Biochemist: What surface does this 92-residue minibinder cover on its target, the RNAP delta factor from Bacillota?

The target sequence is: MIPRKKSEADWAVEILVKKQEAMFYAELIKEVARMMGKKNDPTSLTSIYTRINMDNRLVYQGQGFWYFDTNRVRQDA

The starting binder is: QRRLTRRQLRELRRIRRELRRLRRRVGVPEEEAEEQEAEAEEAEETGASGFLQLSLVLKSIFRARAYADAESRAVLDRLSGSINELFFELLQ

Structure prediction before any mutation:
């Protein structure tokens, strides 16, 4: 099923929800790039991080670490 | 379309100055470094949105990170943390 395409932020949320631990930004954006089949180049990584910064489901926790907002993200049991 | 405040511009300029020094230290080719600074300078001069200005500097940080050893990467990661704080302020 290809019509429902995940955004950079969708992938970041999914990765963090699966991990259940905050992630350092460099590792998070590299993992998003991998899941989307994007190169680990500055342009792609900047685009991903800009999208993460703009999404209210994703919470900056300081020191470069990110998590998701449990009030805005539905989780499977 | 959000614009950076005078304080935020001062902070971004401080980050750009430190990044310029770091680019030289880690060995970013001078032509590439000049191109990156020209792009950021043009964005500031034309009054580009705050998101665009922050994204350009962040891109430059990632480019420099590719050349860096572990010690320089730690410094660059602190700079991207400072950019992240500006993103957060801009979204408020």
């Amino acid at each position: 099923m290809i019509p429902r395409k995940k955004s950079e932020a969708d992938w970041a949320v999914e990765i963090l929800v699966k991990k259940q631990e905050a992630m350092f930004y460099a590792e998070l954006i590299k993992e998003v790039a991998r899941m989307m089949g994007k190169k680990n180049d500055p342009t792609s990584l900047t685009s991903i991080y800009t999208r993460i910064n703009m999404d209210n489901r994703l919470v900056y926790q300081g020191q470069g670490f990110w998590y998701f907002d449990t009030n805005r993200v539905r989780q499977d049991a | 379309q959000r614009r950076l405040t005078r304080r935020q511009l001062r902070e971004l300029r401080r980050i750009r100055r430190e990044l310029r020094r770091l680019r030289r230290r880690v060995g970013v080719p001078e032509e590439e470094a000049e191109e990156q600074e020209a792009e950021a300078e043009e964005a500031e001069e034309t009054g580009a949105s705050g998101f665009l200005q922050l994204s350009l500097v962040l891109k430059s940080i990632f480019r420099a990170r590719a050349y860096a050893d572990a010690e320089s990467r730690a410094v660059l990661d602190r700079l991207s943390g400072s950019i992240n704080e500006l993103f957060f302020e801009l979204l408020q």

Structural biologist: A mostly helical face, including target Y25 and the stretch from P42 to M54, with Y60 on a strand alongside. The binder meets it with helices 3 and 4. All the structures and binding effects we discuss are computed, not measured. Each trial mutates the best design so far, the parent.

Biochemist: Does K59->Y + S80->V in the binder damage binding?

Structural biologist: It doesn't; predicted binding improves greatly, and this becomes the parent. On helix 3, lysine touches target T46, while tyrosine also covers P42 and T43. On helix 4, valine gives up serine's hydrogen bond to target Y25 but rests against both Y25 and Y49. Binder R65 gains a hydrogen bond to Y25. Broader nonpolar contact probably helps, though neither mutation can be credited alone.

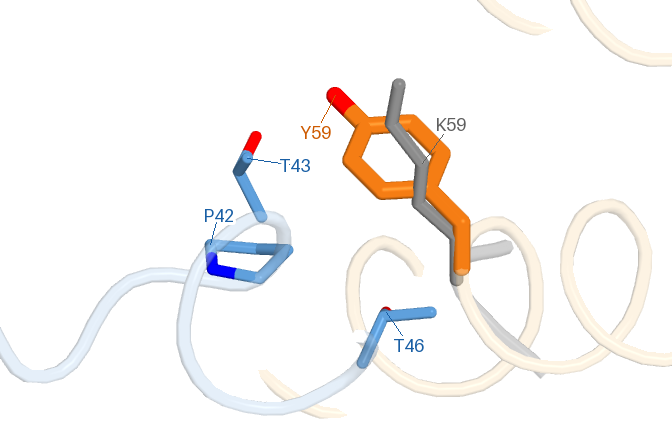
K59->Y beside target P42, T43 and T46, with the old side chain gray, the new one orange and target residues blue. Only one of the repeated predictions is pictured each time, with dashes for its possible hydrogen bonds; a bond that most other predictions lack is treated as absent in the text.

Biochemist: Should Y59->Q be considered a downgrade?

Structural biologist: Yes, a predicted downgrade. Glutamine hydrogen-bonds to target T43 and still touches T46, but loses P42. The new bond apparently cannot replace the ring's contact with that proline.

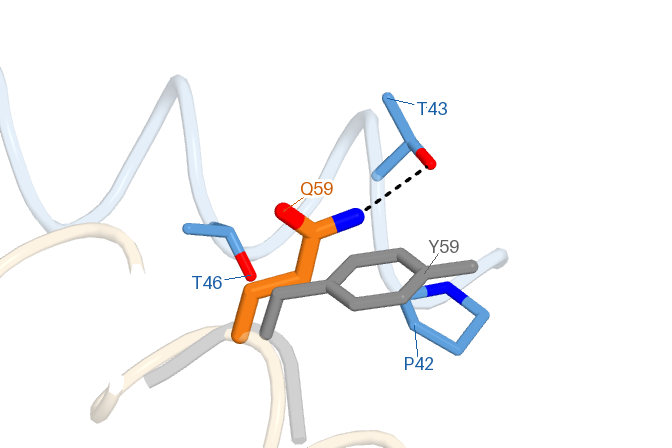
Y59->Q beside target P42, T43 and T46.

Biochemist: Is F88->H affinity-enhancing, affinity-reducing or neutral?

Structural biologist: Affinity-enhancing in the prediction, and it is carried forward. This helix 4 phenylalanine lies against target Y60 and W66, whereas histidine makes no lasting contact, so the contacts don't explain the gain.

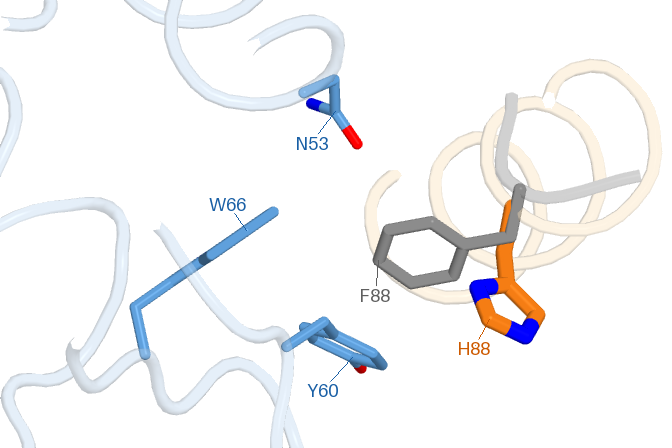
F88->H with target N53, Y60 and W66.

Biochemist: Does L58->I + F87->I hurt binding?

Structural biologist: It does; modelled binding suffers badly. Position 58 on helix 3 keeps target T46 but loses Y49, and position 87 on helix 4 keeps N53 but loses T50. Binder H88 gains a hydrogen bond to target N53, but binder S55 loses its bond to T50, and Y59 leaves T46. Isoleucine branches near the backbone and may fit poorly at either site.

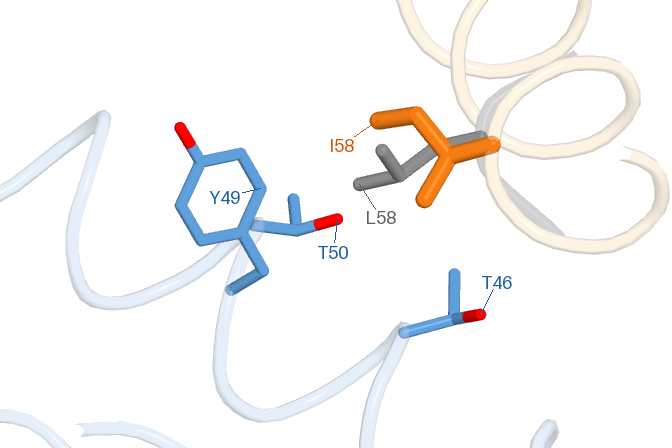
L58->I beside target T46, Y49 and T50.

Biochemist: Is L58->I + N84->H + E85->I a step down from the parent?

Structural biologist: Yes, a large predicted step down, with no reliable placement of the binder. In the parent, L58 touches target T46 and Y49. On helix 4, N84 hydrogen-bonds to target Y49 and touches Y60, which E85 only grazes. Disturbing both neighbours of Y49 may be responsible.

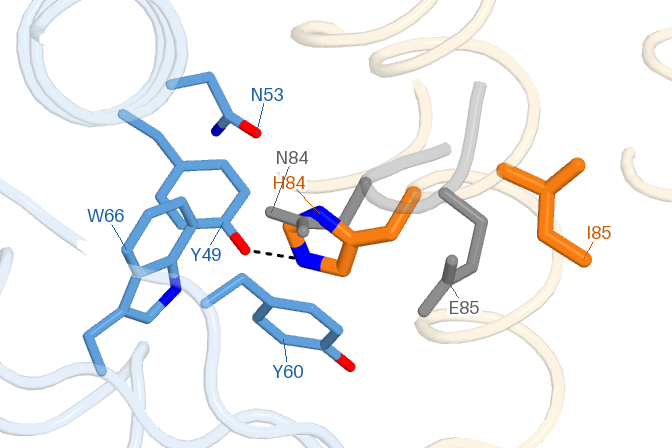
N84->H + E85->I with target Y49, N53, Y60 and W66.

Biochemist: How would you classify Y59->S + R65->L + F87->Y?

Structural biologist: As affinity-reducing, by prediction. Serine keeps target T46 but loses P42 and T43, and leucine on helix 3 cannot make arginine's hydrogen bond to target Y25. The new tyrosine hydrogen-bonds to target T50, while binder S55 stops doing so. The losses seem to outweigh that gain.

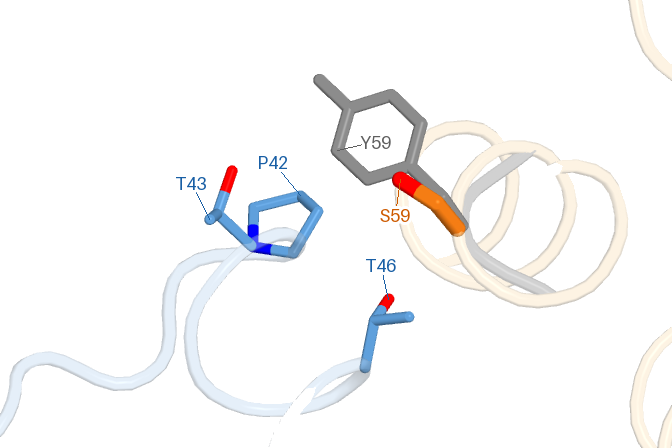
Y59->S beside target P42, T43 and T46.

Biochemist: Does D77->E damage binding?

Structural biologist: It does; computed binding falls sharply. Glutamate on helix 4 still touches and hydrogen-bonds to target Y25, but loses F24, and binder R65 loses its own bond to Y25. The charge is unchanged, so the extra methylene probably upsets a closely spaced polar arrangement.

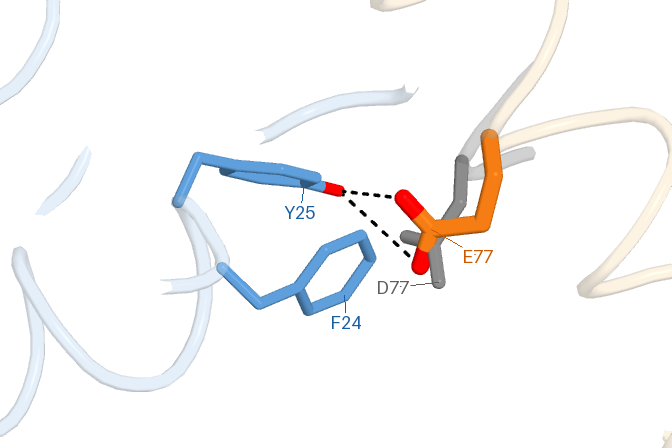
D77->E beside target F24 and Y25.

Biochemist: Would Y59->T + D77->Y + F87->N count as a downgrade?

Structural biologist: Yes, a severe one in the prediction, which leaves the binding position uncertain. The parent's residues span the interface: Y59 at target P42, T43 and T46, D77 at F24 and Y25, and F87 at T50 and N53. The blame can't be divided among the mutations.

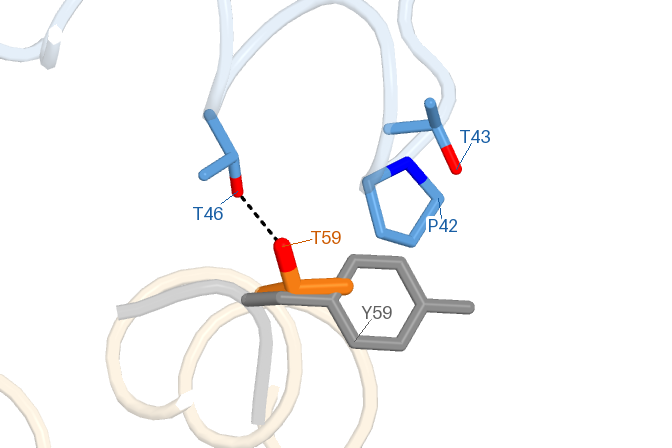
Y59->T with target P42, T43 and T46.

Biochemist: Which way does R65->F + N84->M move affinity, if at all?

Structural biologist: Predicted affinity drops steeply, and no dependable complex emerges. R65 hydrogen-bonds to target Y25 and N84 to target Y49. Nonpolar replacements would deprive those tyrosines of polar partners and might also crowd them.

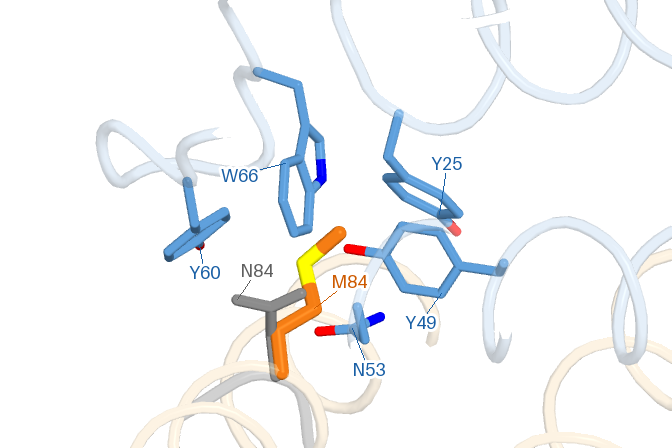
N84->M, laid onto the parent's pose, with target Y25, Y49, N53, Y60 and W66.

Biochemist: Does V80->A weaken binding?

Structural biologist: It does; predicted binding suffers greatly. Valine touches target Y25 and Y49, while alanine reaches only Y25, and binder S55 loses its hydrogen bond to target T50. In this parent, filling the space between the rings may steady the wider interface.

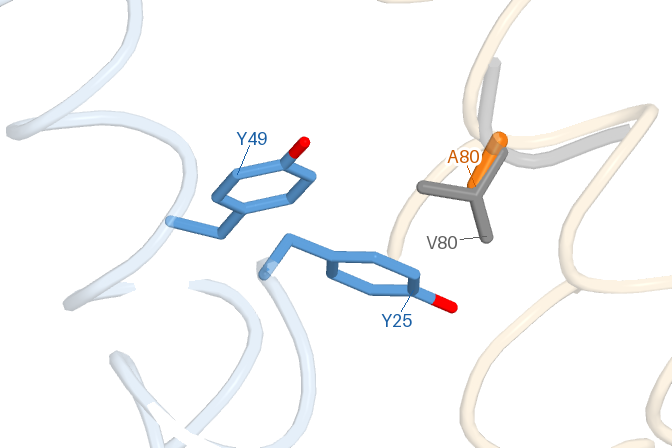
V80->A beside target Y25 and Y49.

Biochemist: Is L58->F + R65->E + V80->G a downgrade?

Structural biologist: Yes, a large modelled downgrade, and the binder shifts. Residue 58 leaves target T46 and Y49 for Y25, A26, I29 and L45. Glutamate loses arginine's hydrogen bond to target Y25, which glycine hardly reaches. Binder S55 switches its bond from target T50 to T46, and Y59 trades T43 and T46 for L45. Adding bulk in one place and removing it in another may favor a poorer seating.

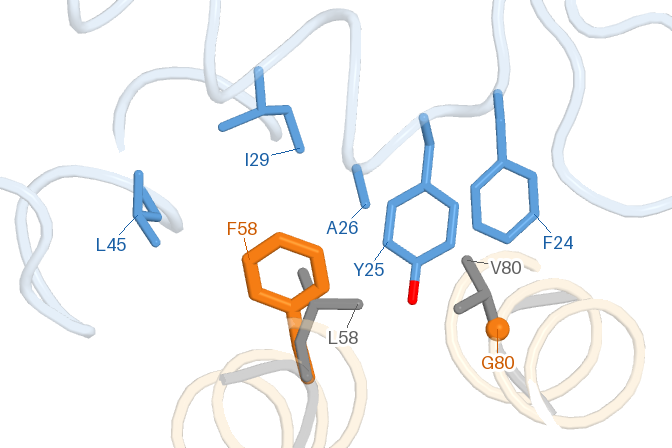
L58->F + V80->G, with the old binder laid onto the new pose, beside target F24, Y25, A26, I29 and L45.

Biochemist: Is N84->S enhancing, reducing or neutral?

Structural biologist: It is predicted to enhance affinity, and becomes the parent. Serine keeps the hydrogen bond to target Y49 and the contact with Y60, and adds a bond to N53, although it no longer lies against Y49. A compact hydroxyl seems to suit this polar spot.

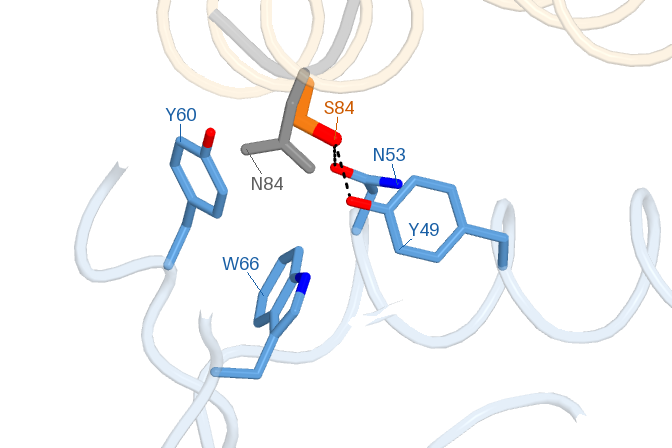
N84->S with target Y49, N53, Y60 and W66.

Biochemist: Does Y59->E + S84->A + E85->M damage binding?

Structural biologist: It doesn't; computed binding is about stable, and the parent stays. Glutamate keeps tyrosine's contacts with target P42, T43 and T46, and both it and binder R63 gain hydrogen bonds to T43. Alanine loses serine's bonds to target Y49 and N53, while positions 84 and 85 still touch Y60. Gains and losses may cancel.

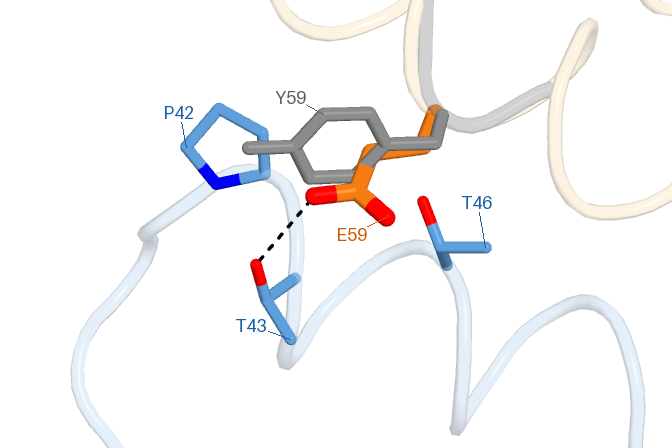
Y59->E beside target P42, T43 and T46.

Biochemist: Is F87->I alone a downgrade?

Structural biologist: No, essentially a lateral move in the prediction, and it isn't kept. Isoleucine retains target N53 but loses T50 and M54. Binder S55 loses its bond to T50 and Y59 leaves T46, perhaps offset by binder H88 hydrogen-bonding to N53 and S84 settling against Y49. This points to L58->I as the problem in the earlier pairing, although the parent differs.

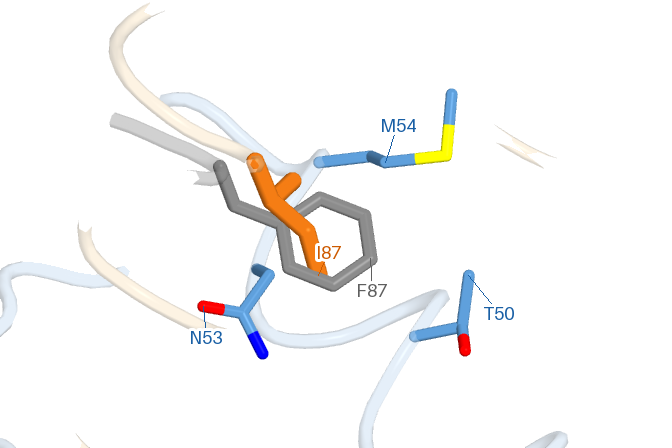
F87->I beside target T50, N53 and M54.

Biochemist: How would you classify T5->S + S55->A?

Structural biologist: As strongly affinity-reducing in the model, with no trustworthy placement. Binder T5 is in a loop without lasting target contact, whereas S55 on helix 3 hydrogen-bonds to target T50. Losing that hydroxyl is the likelier cause, but the trial doesn't isolate it.

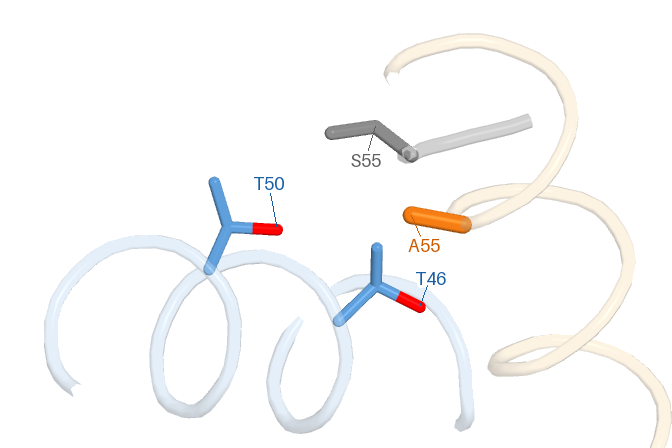
S55->A, laid onto the parent's pose, with target T46 and T50.

Biochemist: Does F62->W + E85->L harm binding?

Structural biologist: It does; expected binding is far weaker. F62 on helix 3 nestles among target Y25, I29, P42, L45, T46 and Y49. Tryptophan picks up A26 and K30 but loses T46 and Y49, suggesting it is too large to sit the same way. Position 85 touches target Y60 before and after, though its mutation could contribute.

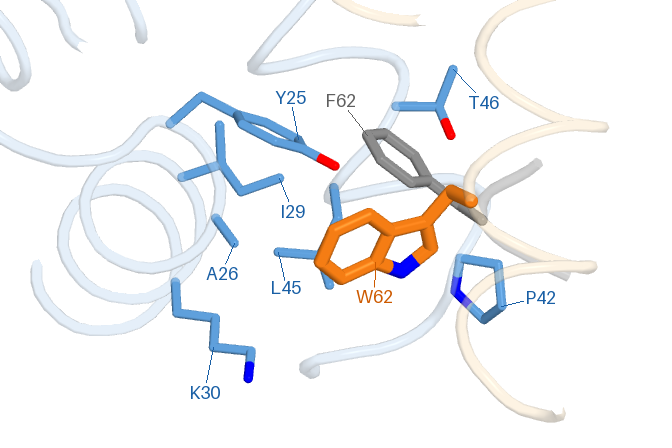
F62->W among target Y25, A26, I29, K30, P42, L45 and T46.

Biochemist: Should F51->A + R63->V + H88->F be considered a downgrade?

Structural biologist: No, a predicted upgrade, and all three are carried forward. On helix 3, position 51 still touches target M54 and position 63 still touches P42. Neither residue at 88 holds a contact, and binder S55 loses its bond to target T50. The contacts leave this improvement unexplained.

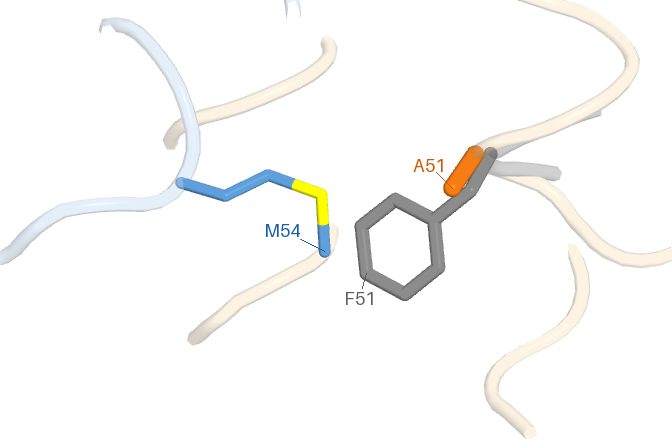
F51->A beside target M54.

Biochemist: Is S55->A + V80->A enhancing, reducing or neutral?

Structural biologist: About neutral by prediction, so the parent stays. Position 55 only brushes target T46 and T50 either way, and alanine at 80 keeps Y25 but loses Y49. Both mutations appear in earlier large losses. This parent has no S55 hydrogen bond to lose, which may explain its tolerance.

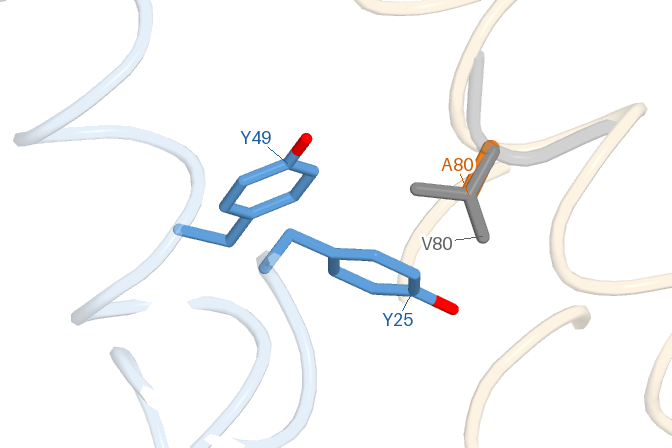
V80->A beside target Y25 and Y49.

Biochemist: Does S84->R damage binding?

Structural biologist: It does; predicted binding suffers severely, and the binder can't be placed with confidence. Serine hydrogen-bonds to target Y49 and N53 next to Y60, where a long, charged arginine probably has no room.

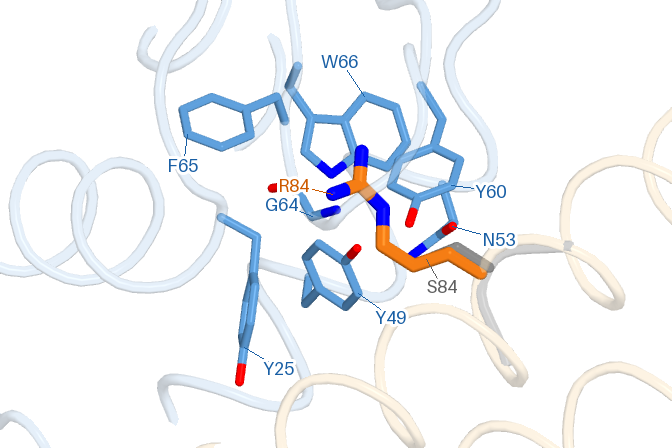
S84->R, laid onto the parent's pose, with target Y25, Y49, N53, Y60, G64, F65 and W66.

Biochemist: Which design comes out best overall?

Structural biologist: The one carrying F51->A + K59->Y + R63->V + S80->V + N84->S, with phenylalanine back at 88. It is predicted to bind far better than the start, with a confidently modelled interface.

Its sequence is: QRRLTRRQLRELRRIRRELRRLRRRVGVPEEEAEEQEAEAEEAEETGASGALQLSLVLYSIFVARAYADAESRAVLDRLVGSISELFFELLQ

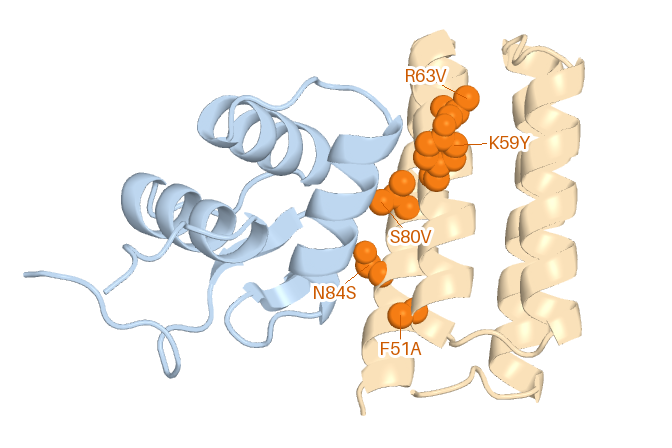
The final complex, with the target pale blue, the binder pale orange and side chains that differ from the start as orange spheres.

Biochemist: So what does this target want from a binder?

Structural biologist: The predictions favor a closely fitted nonpolar centre: binder L58 against target T46 and Y49, F62 in the patch around I29 and L45, and V80 between Y25 and Y49, where tolerance of alanine depends on the parent. Binder position 59 does best covering target P42, T43 and T46, as tyrosine does. Binder A51, F87 and L91 cover target M54, though isoleucine is tolerated at 87.

They also favor short, well-placed polar groups: binder D77, together with R65, hydrogen-bonding to target Y25, and serine at 84 bonding to target Y49 and N53. They argue against lengthening residue 77, putting a bulky side chain at 84, or using glutamine at 59. Less certainly, because those mutations come in combinations, they disfavor reshaping L58, enlarging F62 or replacing R65.